The starting design is a 90-residue helical minibinder that lies across a protein from the Pseudomonas prophage PssSM-01. Its second helix rests mainly on the target's strands, while its third and fourth cover a largely hydrophobic helical surface.

Target sequence: MTEDQANYKRLLTLIEGAQWQAFTSEDGFALRALLLVGYIVTTVTGDGRTRLALTVKGTHYLNALRSEP

Starting binder: SEEEYLKMSYKEKREFLKKGLKDLFGFPVYDNFDPAEDFSSMSPEERKEFIQEVKEAYELLVNFRKNKGLKPEDPLLKQIKELIKRLESD

This is the structural model for those sequences.
Amino acid sequence: MTEDQANYKRLLTLIEGAQWQAFTSEDGFALRALLLVGYIVTTVTGDGRTRLALTVKGTHYLNALRSEP
Amino acid sequence: SEEEYLKMSYKEKREFLKKGLKDLFGFPVYDNFDPAEDFSSMSPEERKEFIQEVKEAYELLVNFRKNKGLKPEDPLLKQIKELIKRLESD
């Protein structure tokens, strides 16, 4: 697993667990890349708050990263 | 509210999400847009703007990696380049 893949695995795991406070400004470029490729998506809750969520494509990618020995 | 968000224009949604992500993380995030949004529902002008934003994001990511001494390409950058090609052919 490359350093880039490990970082994407970390970010996707944090999004899955809604651990928003664990992100730093340095994660911004990687988050943007994940949005562009369609691995994550922005959502708006019923009360108007913005969140991130994994897409089906992103969940499949995260599962693949987790199955690497 | 979610209902109010769904009625917004593309530009309004983008600014709403930008503010919402800043509020969520506590730091400003670059213009994030959702490529999973229905590209076909955009006007021709909005589609061109979206494509240009994706291209600019690609160039920023490439330059960021170059400045850090990393390889110029990773799996996601390759996918973004392919996304640009698809959008320009649609």

On the strand side, binder Leu21, Leu24 and Phe25 meet a patch that includes target Trp20, Thr42 and Leu52. On the helical side, binder Leu61, Leu76 and Ile80 spread over target Phe29, Ala33 and their neighbors. All structures and binding changes here are a computational model's predictions, not experimental observations. Each mutant is made from the running best and compared with it.

## Positions 16 and 31

What happens when binder Phe16 changes to Tyr and Asp31 to Asn? The pair is computed to be favorable and becomes the running best. Tyr16 keeps the ring contact with target Val44 and adds a hydrogen bond to the backbone of target Gly48. Where Asp31 only grazed target Arg32, Asn31 meets target Leu35 and hydrogen-bonds to Thr42. Either mutation could account for the gain.

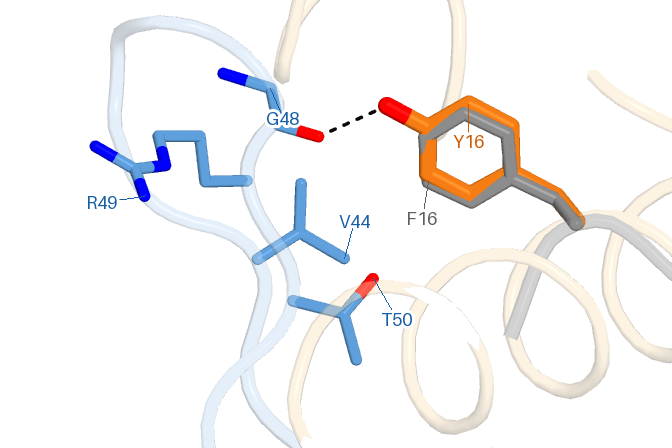
Binder Phe16 to Tyr, with the old side chain gray, the new one orange and target residues, including Val44 and Gly48, blue. Throughout, dashed lines are the polar contacts of just the one model drawn; the text follows the consensus of the predictions, so the two can differ.

## Positions 21 and 60

How does the binder take Leu21 to Phe with Leu60 to Glu? This mutant is computed to be unfavorable. Phe21 reaches the same target residues as leucine, while binder Phe25 loses target Leu31. Glu60 trades packing against target Phe29 for a salt bridge with Arg32. Crowding or lost hydrophobic cover may be responsible.

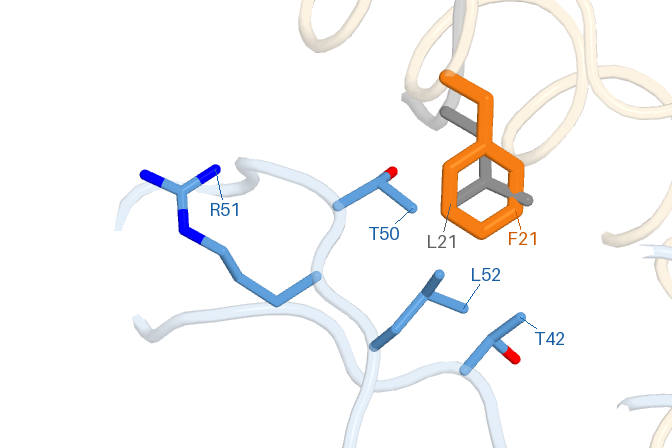
Binder Leu21 to Phe beside target Thr42, Thr50 and Leu52.

## Position 20

What about binder Gly20 to Arg? The added side chain is computed to be unfavorable. Glycine hardly reached target Thr50, whereas arginine rests against it and hydrogen-bonds to the backbone of target Gly48. However, other binder residues lose target Arg51, Leu31 and Leu36, suggesting that the local gain disturbs the wider fit.

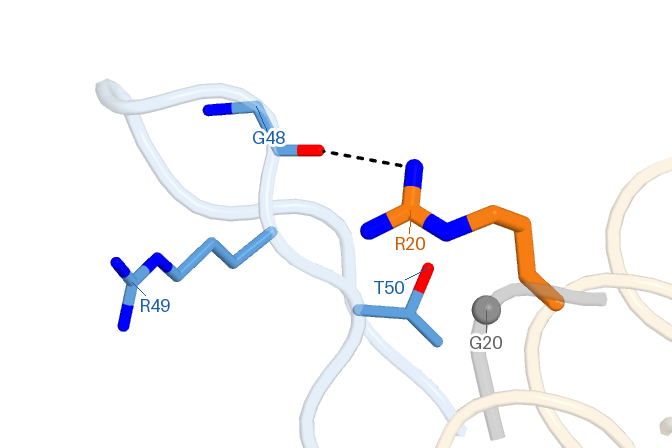
Binder Gly20 to Arg near target Gly48, Arg49 and Thr50.

## Position 24

Does binder Leu24 to Ile matter? It is computed to be unfavorable. The side chain stays on target Trp20 but shifts from Arg51 to Thr50, and binder Val29 loses target Leu31. Isoleucine branches closer to the backbone, so shape is the likely problem.

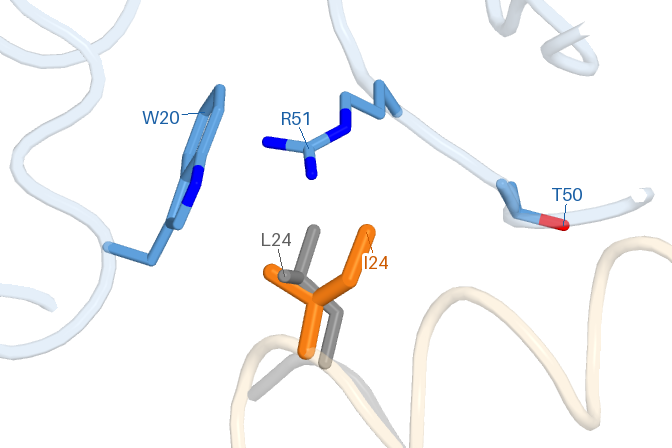
Binder Leu24 to Ile among target Trp20, Thr50 and Arg51.

## Positions 24 and 80

What if binder Leu24 to Ile comes with Ile80 to Phe? The combination is also computed to be unfavorable. Ile24 shifts as before, and Phe80 touches the same target Ala33, Leu36 and Val37 as isoleucine. Binder Phe50 replaces Val54 against target Leu36, and binder Phe25 loses target Trp20. The larger ring does not rescue Ile24.

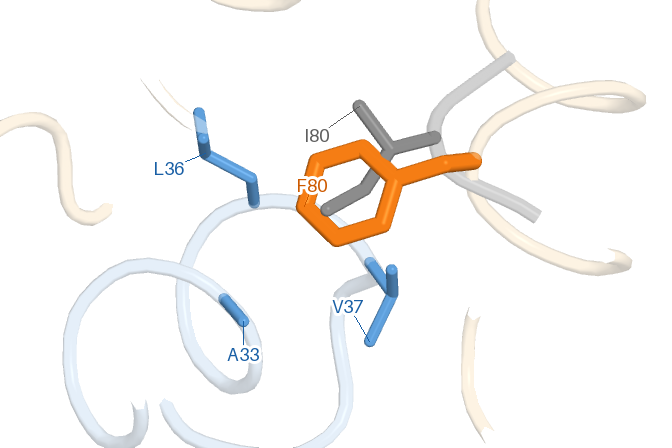
Binder Ile80 to Phe beside target Ala33, Leu36 and Val37.

## Position 32

What does binder Asn32 to His do? The change is computed to be neutral and is not kept. Asparagine only brushes target Arg32, and histidine only brushes Arg32 and Leu36, so this loop position seems peripheral.

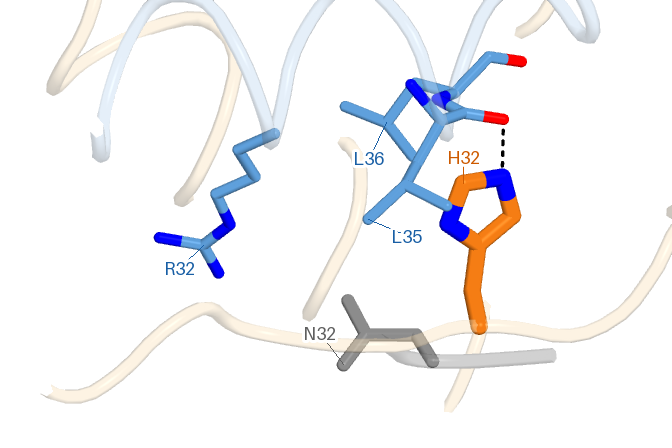
Binder Asn32 to His near target Arg32, Leu35 and Leu36.

## Position 25

How does binder Phe25 to Leu fare? Predicted binding is about the same, and Phe25 stays. Leucine retains target Trp20 and Phe23 but gives up Leu31 and Leu52. Binder Phe27 picks up target Leu31, which may compensate.

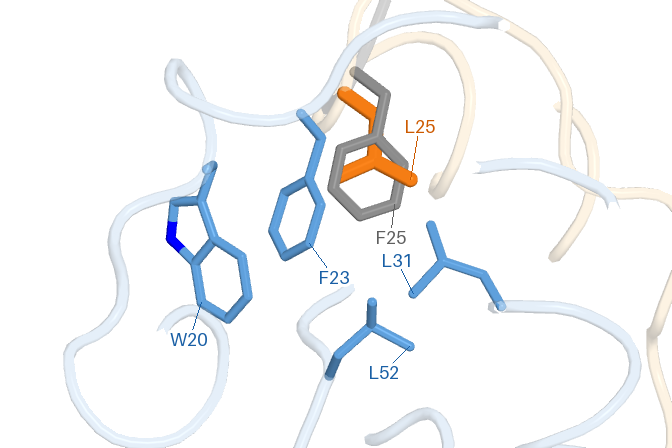
Binder Phe25 to Leu among target Trp20, Phe23, Leu31 and Leu52.

## Position 70

What follows from binder Leu70 to Phe? This mutation is computed to be neutral and is left behind. Leucine has no consistent contact with the target, and even the larger ring only skims target Glu3 and Asp4, charged residues that offer it little.

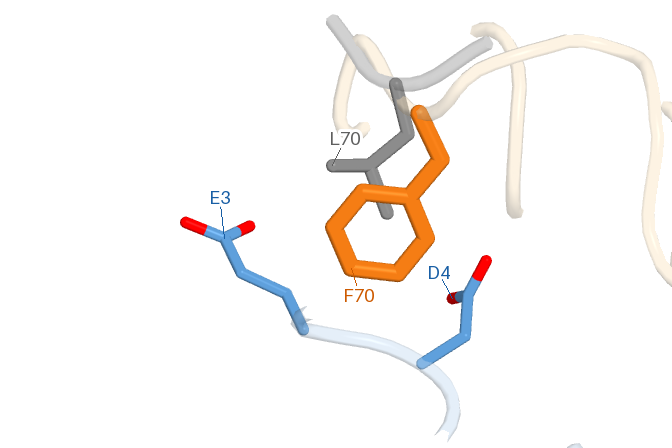
Binder Leu70 to Phe near target Glu3 and Asp4.

## Positions 27 and 74

What happens with binder Phe27 to Asn and Asp74 to Arg? Together they are computed to be strongly unfavorable, and no reliable bound arrangement emerges. Phe27 had covered target Phe23, Thr24 and Ser25, while Asp74 hydrogen-bonded to target Tyr8. Both loops may lose their footing, but there are no trustworthy new contacts to confirm it.

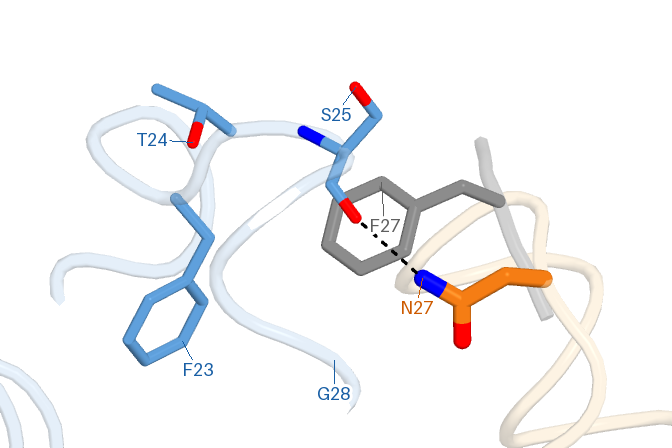
Binder Phe27 to Asn with target Phe23, Thr24 and Ser25.

## Position 16

And binder Tyr16 to Asn? The swap is computed to be unfavorable. Asparagine loses the hydrogen bond to target Gly48 and scarcely reaches Val44. Binder Leu21, Leu24 and Phe25 also shed contacts, so a ring here probably helps seat the whole second helix.

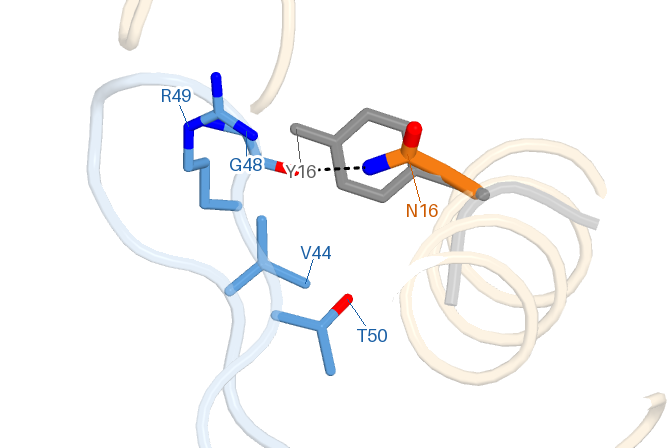
Binder Tyr16 to Asn near target Val44, Gly48 and Thr50.

## Positions 64 and 76

How do binder Phe64 to Asn and Leu76 to Val fare together? The result is computed to be neutral, and neither is kept. Asn64 still lies against target Phe29. Val76 loses target Leu34 and Tyr39 but holds Tyr8, Ala33 and Val37, which may be enough.

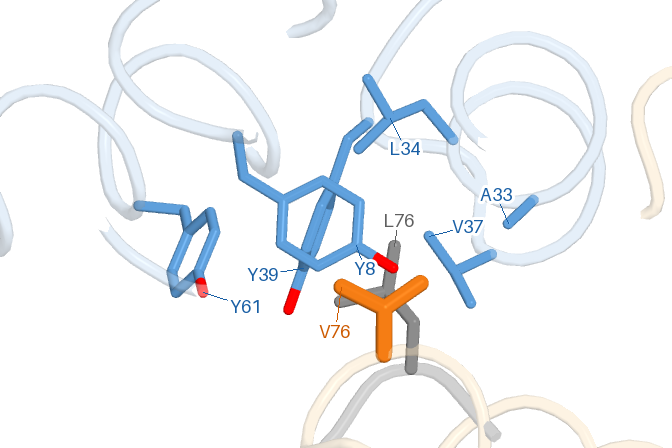
Binder Leu76 to Val among target Tyr8, Ala33, Leu34, Val37 and Tyr39.

## Position 61

What comes of binder Leu61 to Tyr? It is computed to be favorable, giving a new running best. Tyrosine keeps target Phe29 and Ala33, adds Ala30 and hydrogen-bonds to target Tyr8, while binder Phe64 gains target Glu26. The site seems to suit a ring that covers hydrophobic surface and carries a hydroxyl to a polar partner.

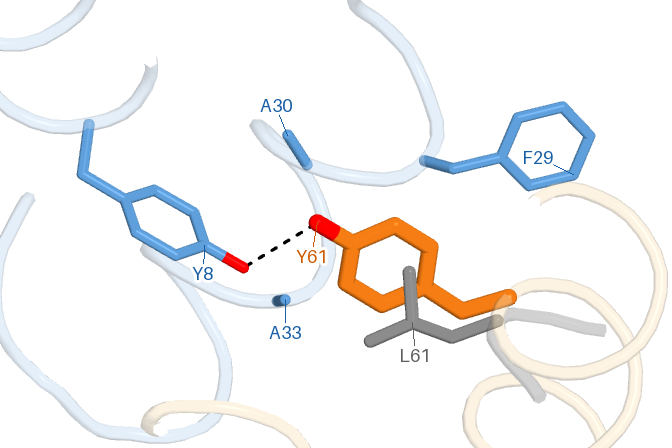
Binder Leu61 to Tyr beside target Tyr8, Phe29, Ala30 and Ala33.

## Positions 35 and 75

What about binder Pro35 to Ile with Pro75 to Glu? This pair is computed to be favorable, and both join the running best. Ile35 settles against target Leu36, which proline only grazed. Position 75 moves from touching target Tyr8 to packing and hydrogen-bonding with the target's own Tyr61. Binder Ile80 also gains target Val37. The two mutations' contributions cannot be separated.

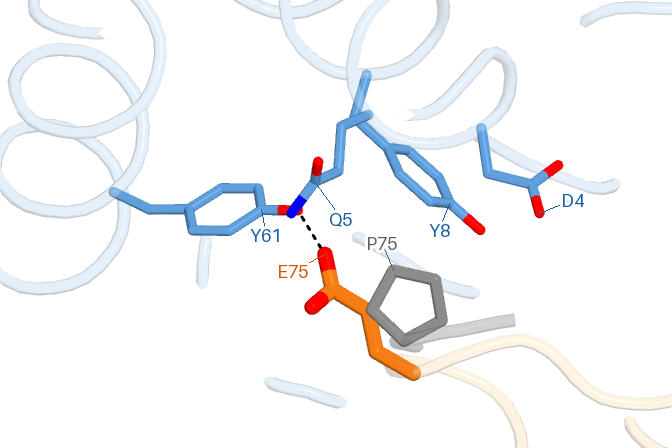
Binder Pro75 to Glu near target Tyr8 and Tyr61.

## Positions 17 and 21

How does the binder respond to Leu17 to Phe and Leu21 to Ile? The mutant is computed to be unfavorable. Phe17 extends from target Thr42 to Thr43, Val44 and Thr50, and Ile21 keeps leucine's partners. These contacts do not explain the decline.

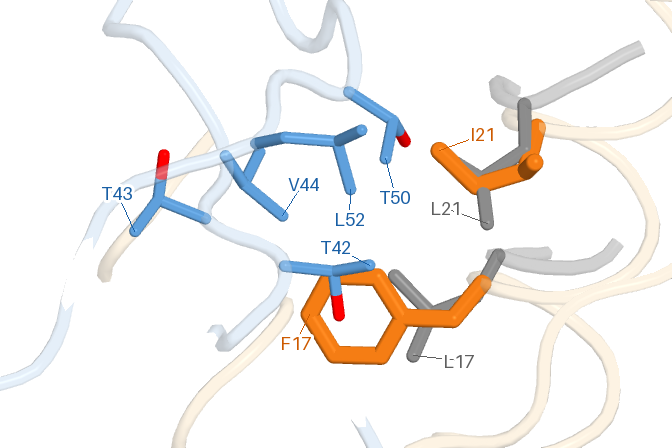
Binder Leu17 to Phe and Leu21 to Ile beside target Thr42, Val44, Thr50 and Leu52.

## Positions 61 and 76

What if binder Tyr61 and Leu76 both change to Phe? The effect is computed to be strongly unfavorable. Lacking the hydroxyl, Phe61 loses the hydrogen bond to target Tyr8, along with the Ala30 contact. Phe76 leaves target Ala33 and reaches target Tyr61. The missing bond and the extra bulk could both contribute.

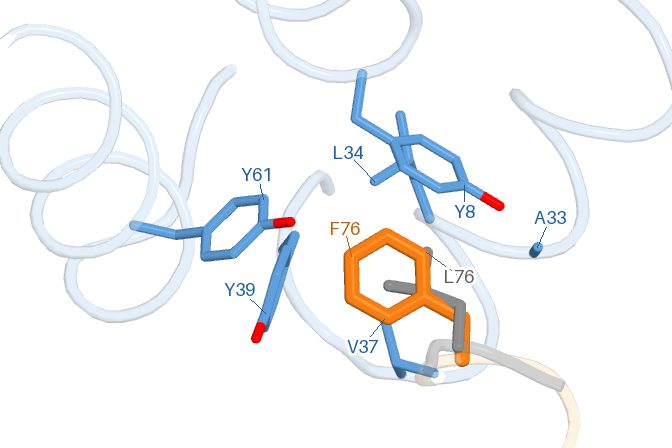
Binder Leu76 to Phe among target Tyr8, Ala33, Val37 and Tyr61.

## Position 25 again

How does binder Phe25 to Leu behave in the current running best? Again it is computed to be neutral, and Phe25 stays. Leucine now holds only target Phe23, but binder Phe27 gains target Leu31 and binder Val29 gains target Arg32. The neighboring loop appears to take up the slack.

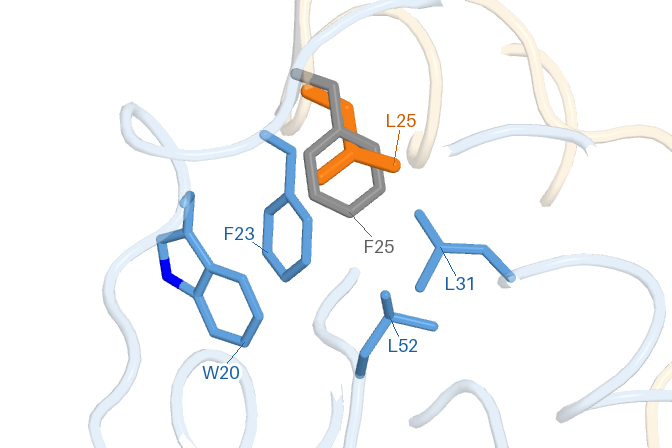
Binder Phe25 to Leu with target Trp20, Phe23, Leu31 and Leu52.

## Position 74

What does binder Asp74 to Arg do alone? Reversing the charge is computed to be unfavorable. Although aspartate sits near the like-charged target Asp4, it hydrogen-bonds to target Tyr8. Arginine makes no lasting contact, and binder Glu73 takes over both the bond and the proximity to Asp4, so the repulsion probably persists. The decline is smaller than in the earlier double mutant, hinting that Phe27 to Asn contributed there, though the backgrounds differ.

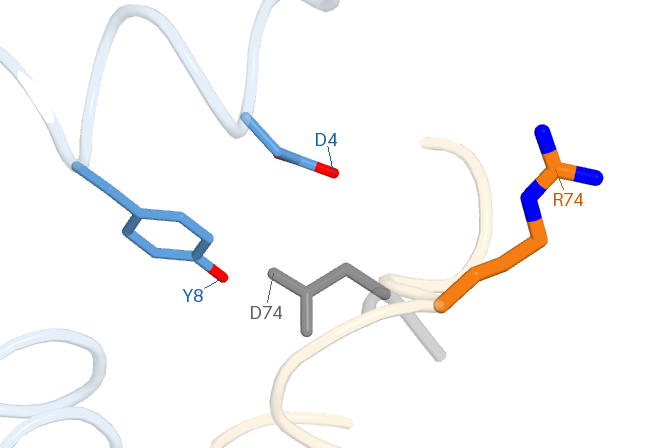
Binder Asp74 to Arg near target Asp4 and Tyr8.

## Positions 5 and 64

What results from binder Tyr5 to Leu with Phe64 to Val? Removing both rings is computed to be unfavorable. Leu5 keeps little of tyrosine's contact with target Val44. Val64 retains target Phe29 but loses Glu26, and binder Lys68 loses its salt bridge to that glutamate. Since Asn64 was tolerated in an earlier pair, position 64 cannot simply take the blame.

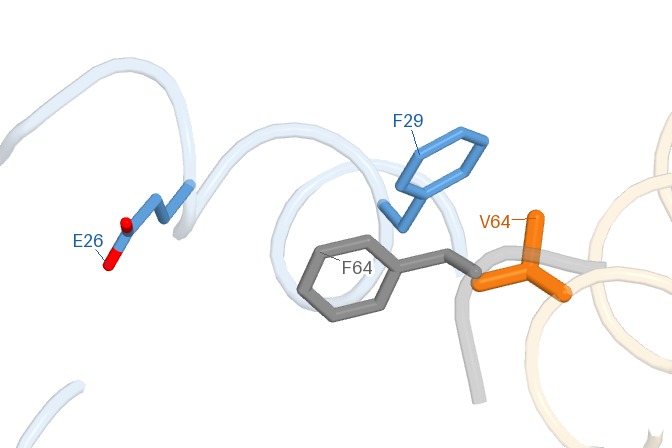
Binder Phe64 to Val beside target Glu26 and Phe29.

## The best design and what the target wants

The overall best carries Phe16 to Tyr, Asp31 to Asn, Pro35 to Ile, Leu61 to Tyr and Pro75 to Glu. It is computed to be far more favorable than the start, with a confidently predicted interface.

Final binder: SEEEYLKMSYKEKREYLKKGLKDLFGFPVYNNFDIAEDFSSMSPEERKEFIQEVKEAYELYVNFRKNKGLKPEDELLKQIKELIKRLESD

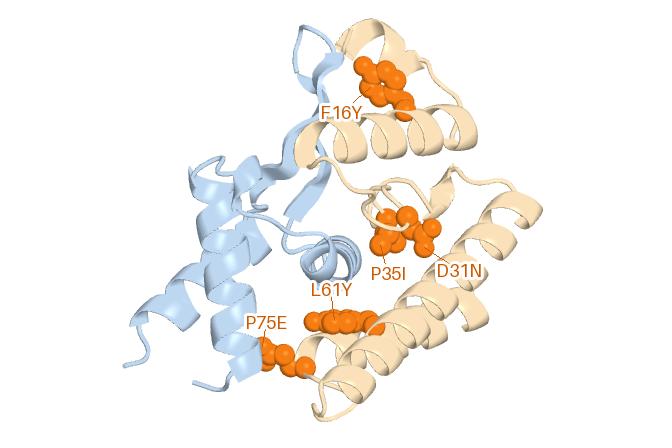
The final complex, with the target pale blue, the binder pale orange and side chains that differ from the start as orange spheres.

On the target's helical face, the predictions favor hydrophobic packing edged with hydrogen bonds. Binder Tyr61, reaching target Tyr8, is the clearest case because it helps on its own. Binder Asp74 is preferred to arginine, and an aliphatic side chain suits position 76. Binder Ile35 and Glu75 are supported as a pair.

On the strand side, the predictions favor a binder with tyrosine at 16 and leucine at 24. Paired mutations also argue, less directly, for keeping Tyr5, Leu17, Leu21 and Phe27. Binder Asn31 ends up against target Arg32 without its earlier hydrogen bond, so its role is uncertain. Binder position 25 accepts phenylalanine or leucine, and positions 32 and 70 seem to matter little.

The predictions argue against shrinking binder position 16 to asparagine, putting isoleucine at 24, or placing arginine at 20 or 74. They also give no support to bulk for its own sake: every mutant with phenylalanine at binder position 17, 21, 76 or 80 is computed to be unfavorable, although each carries a second mutation.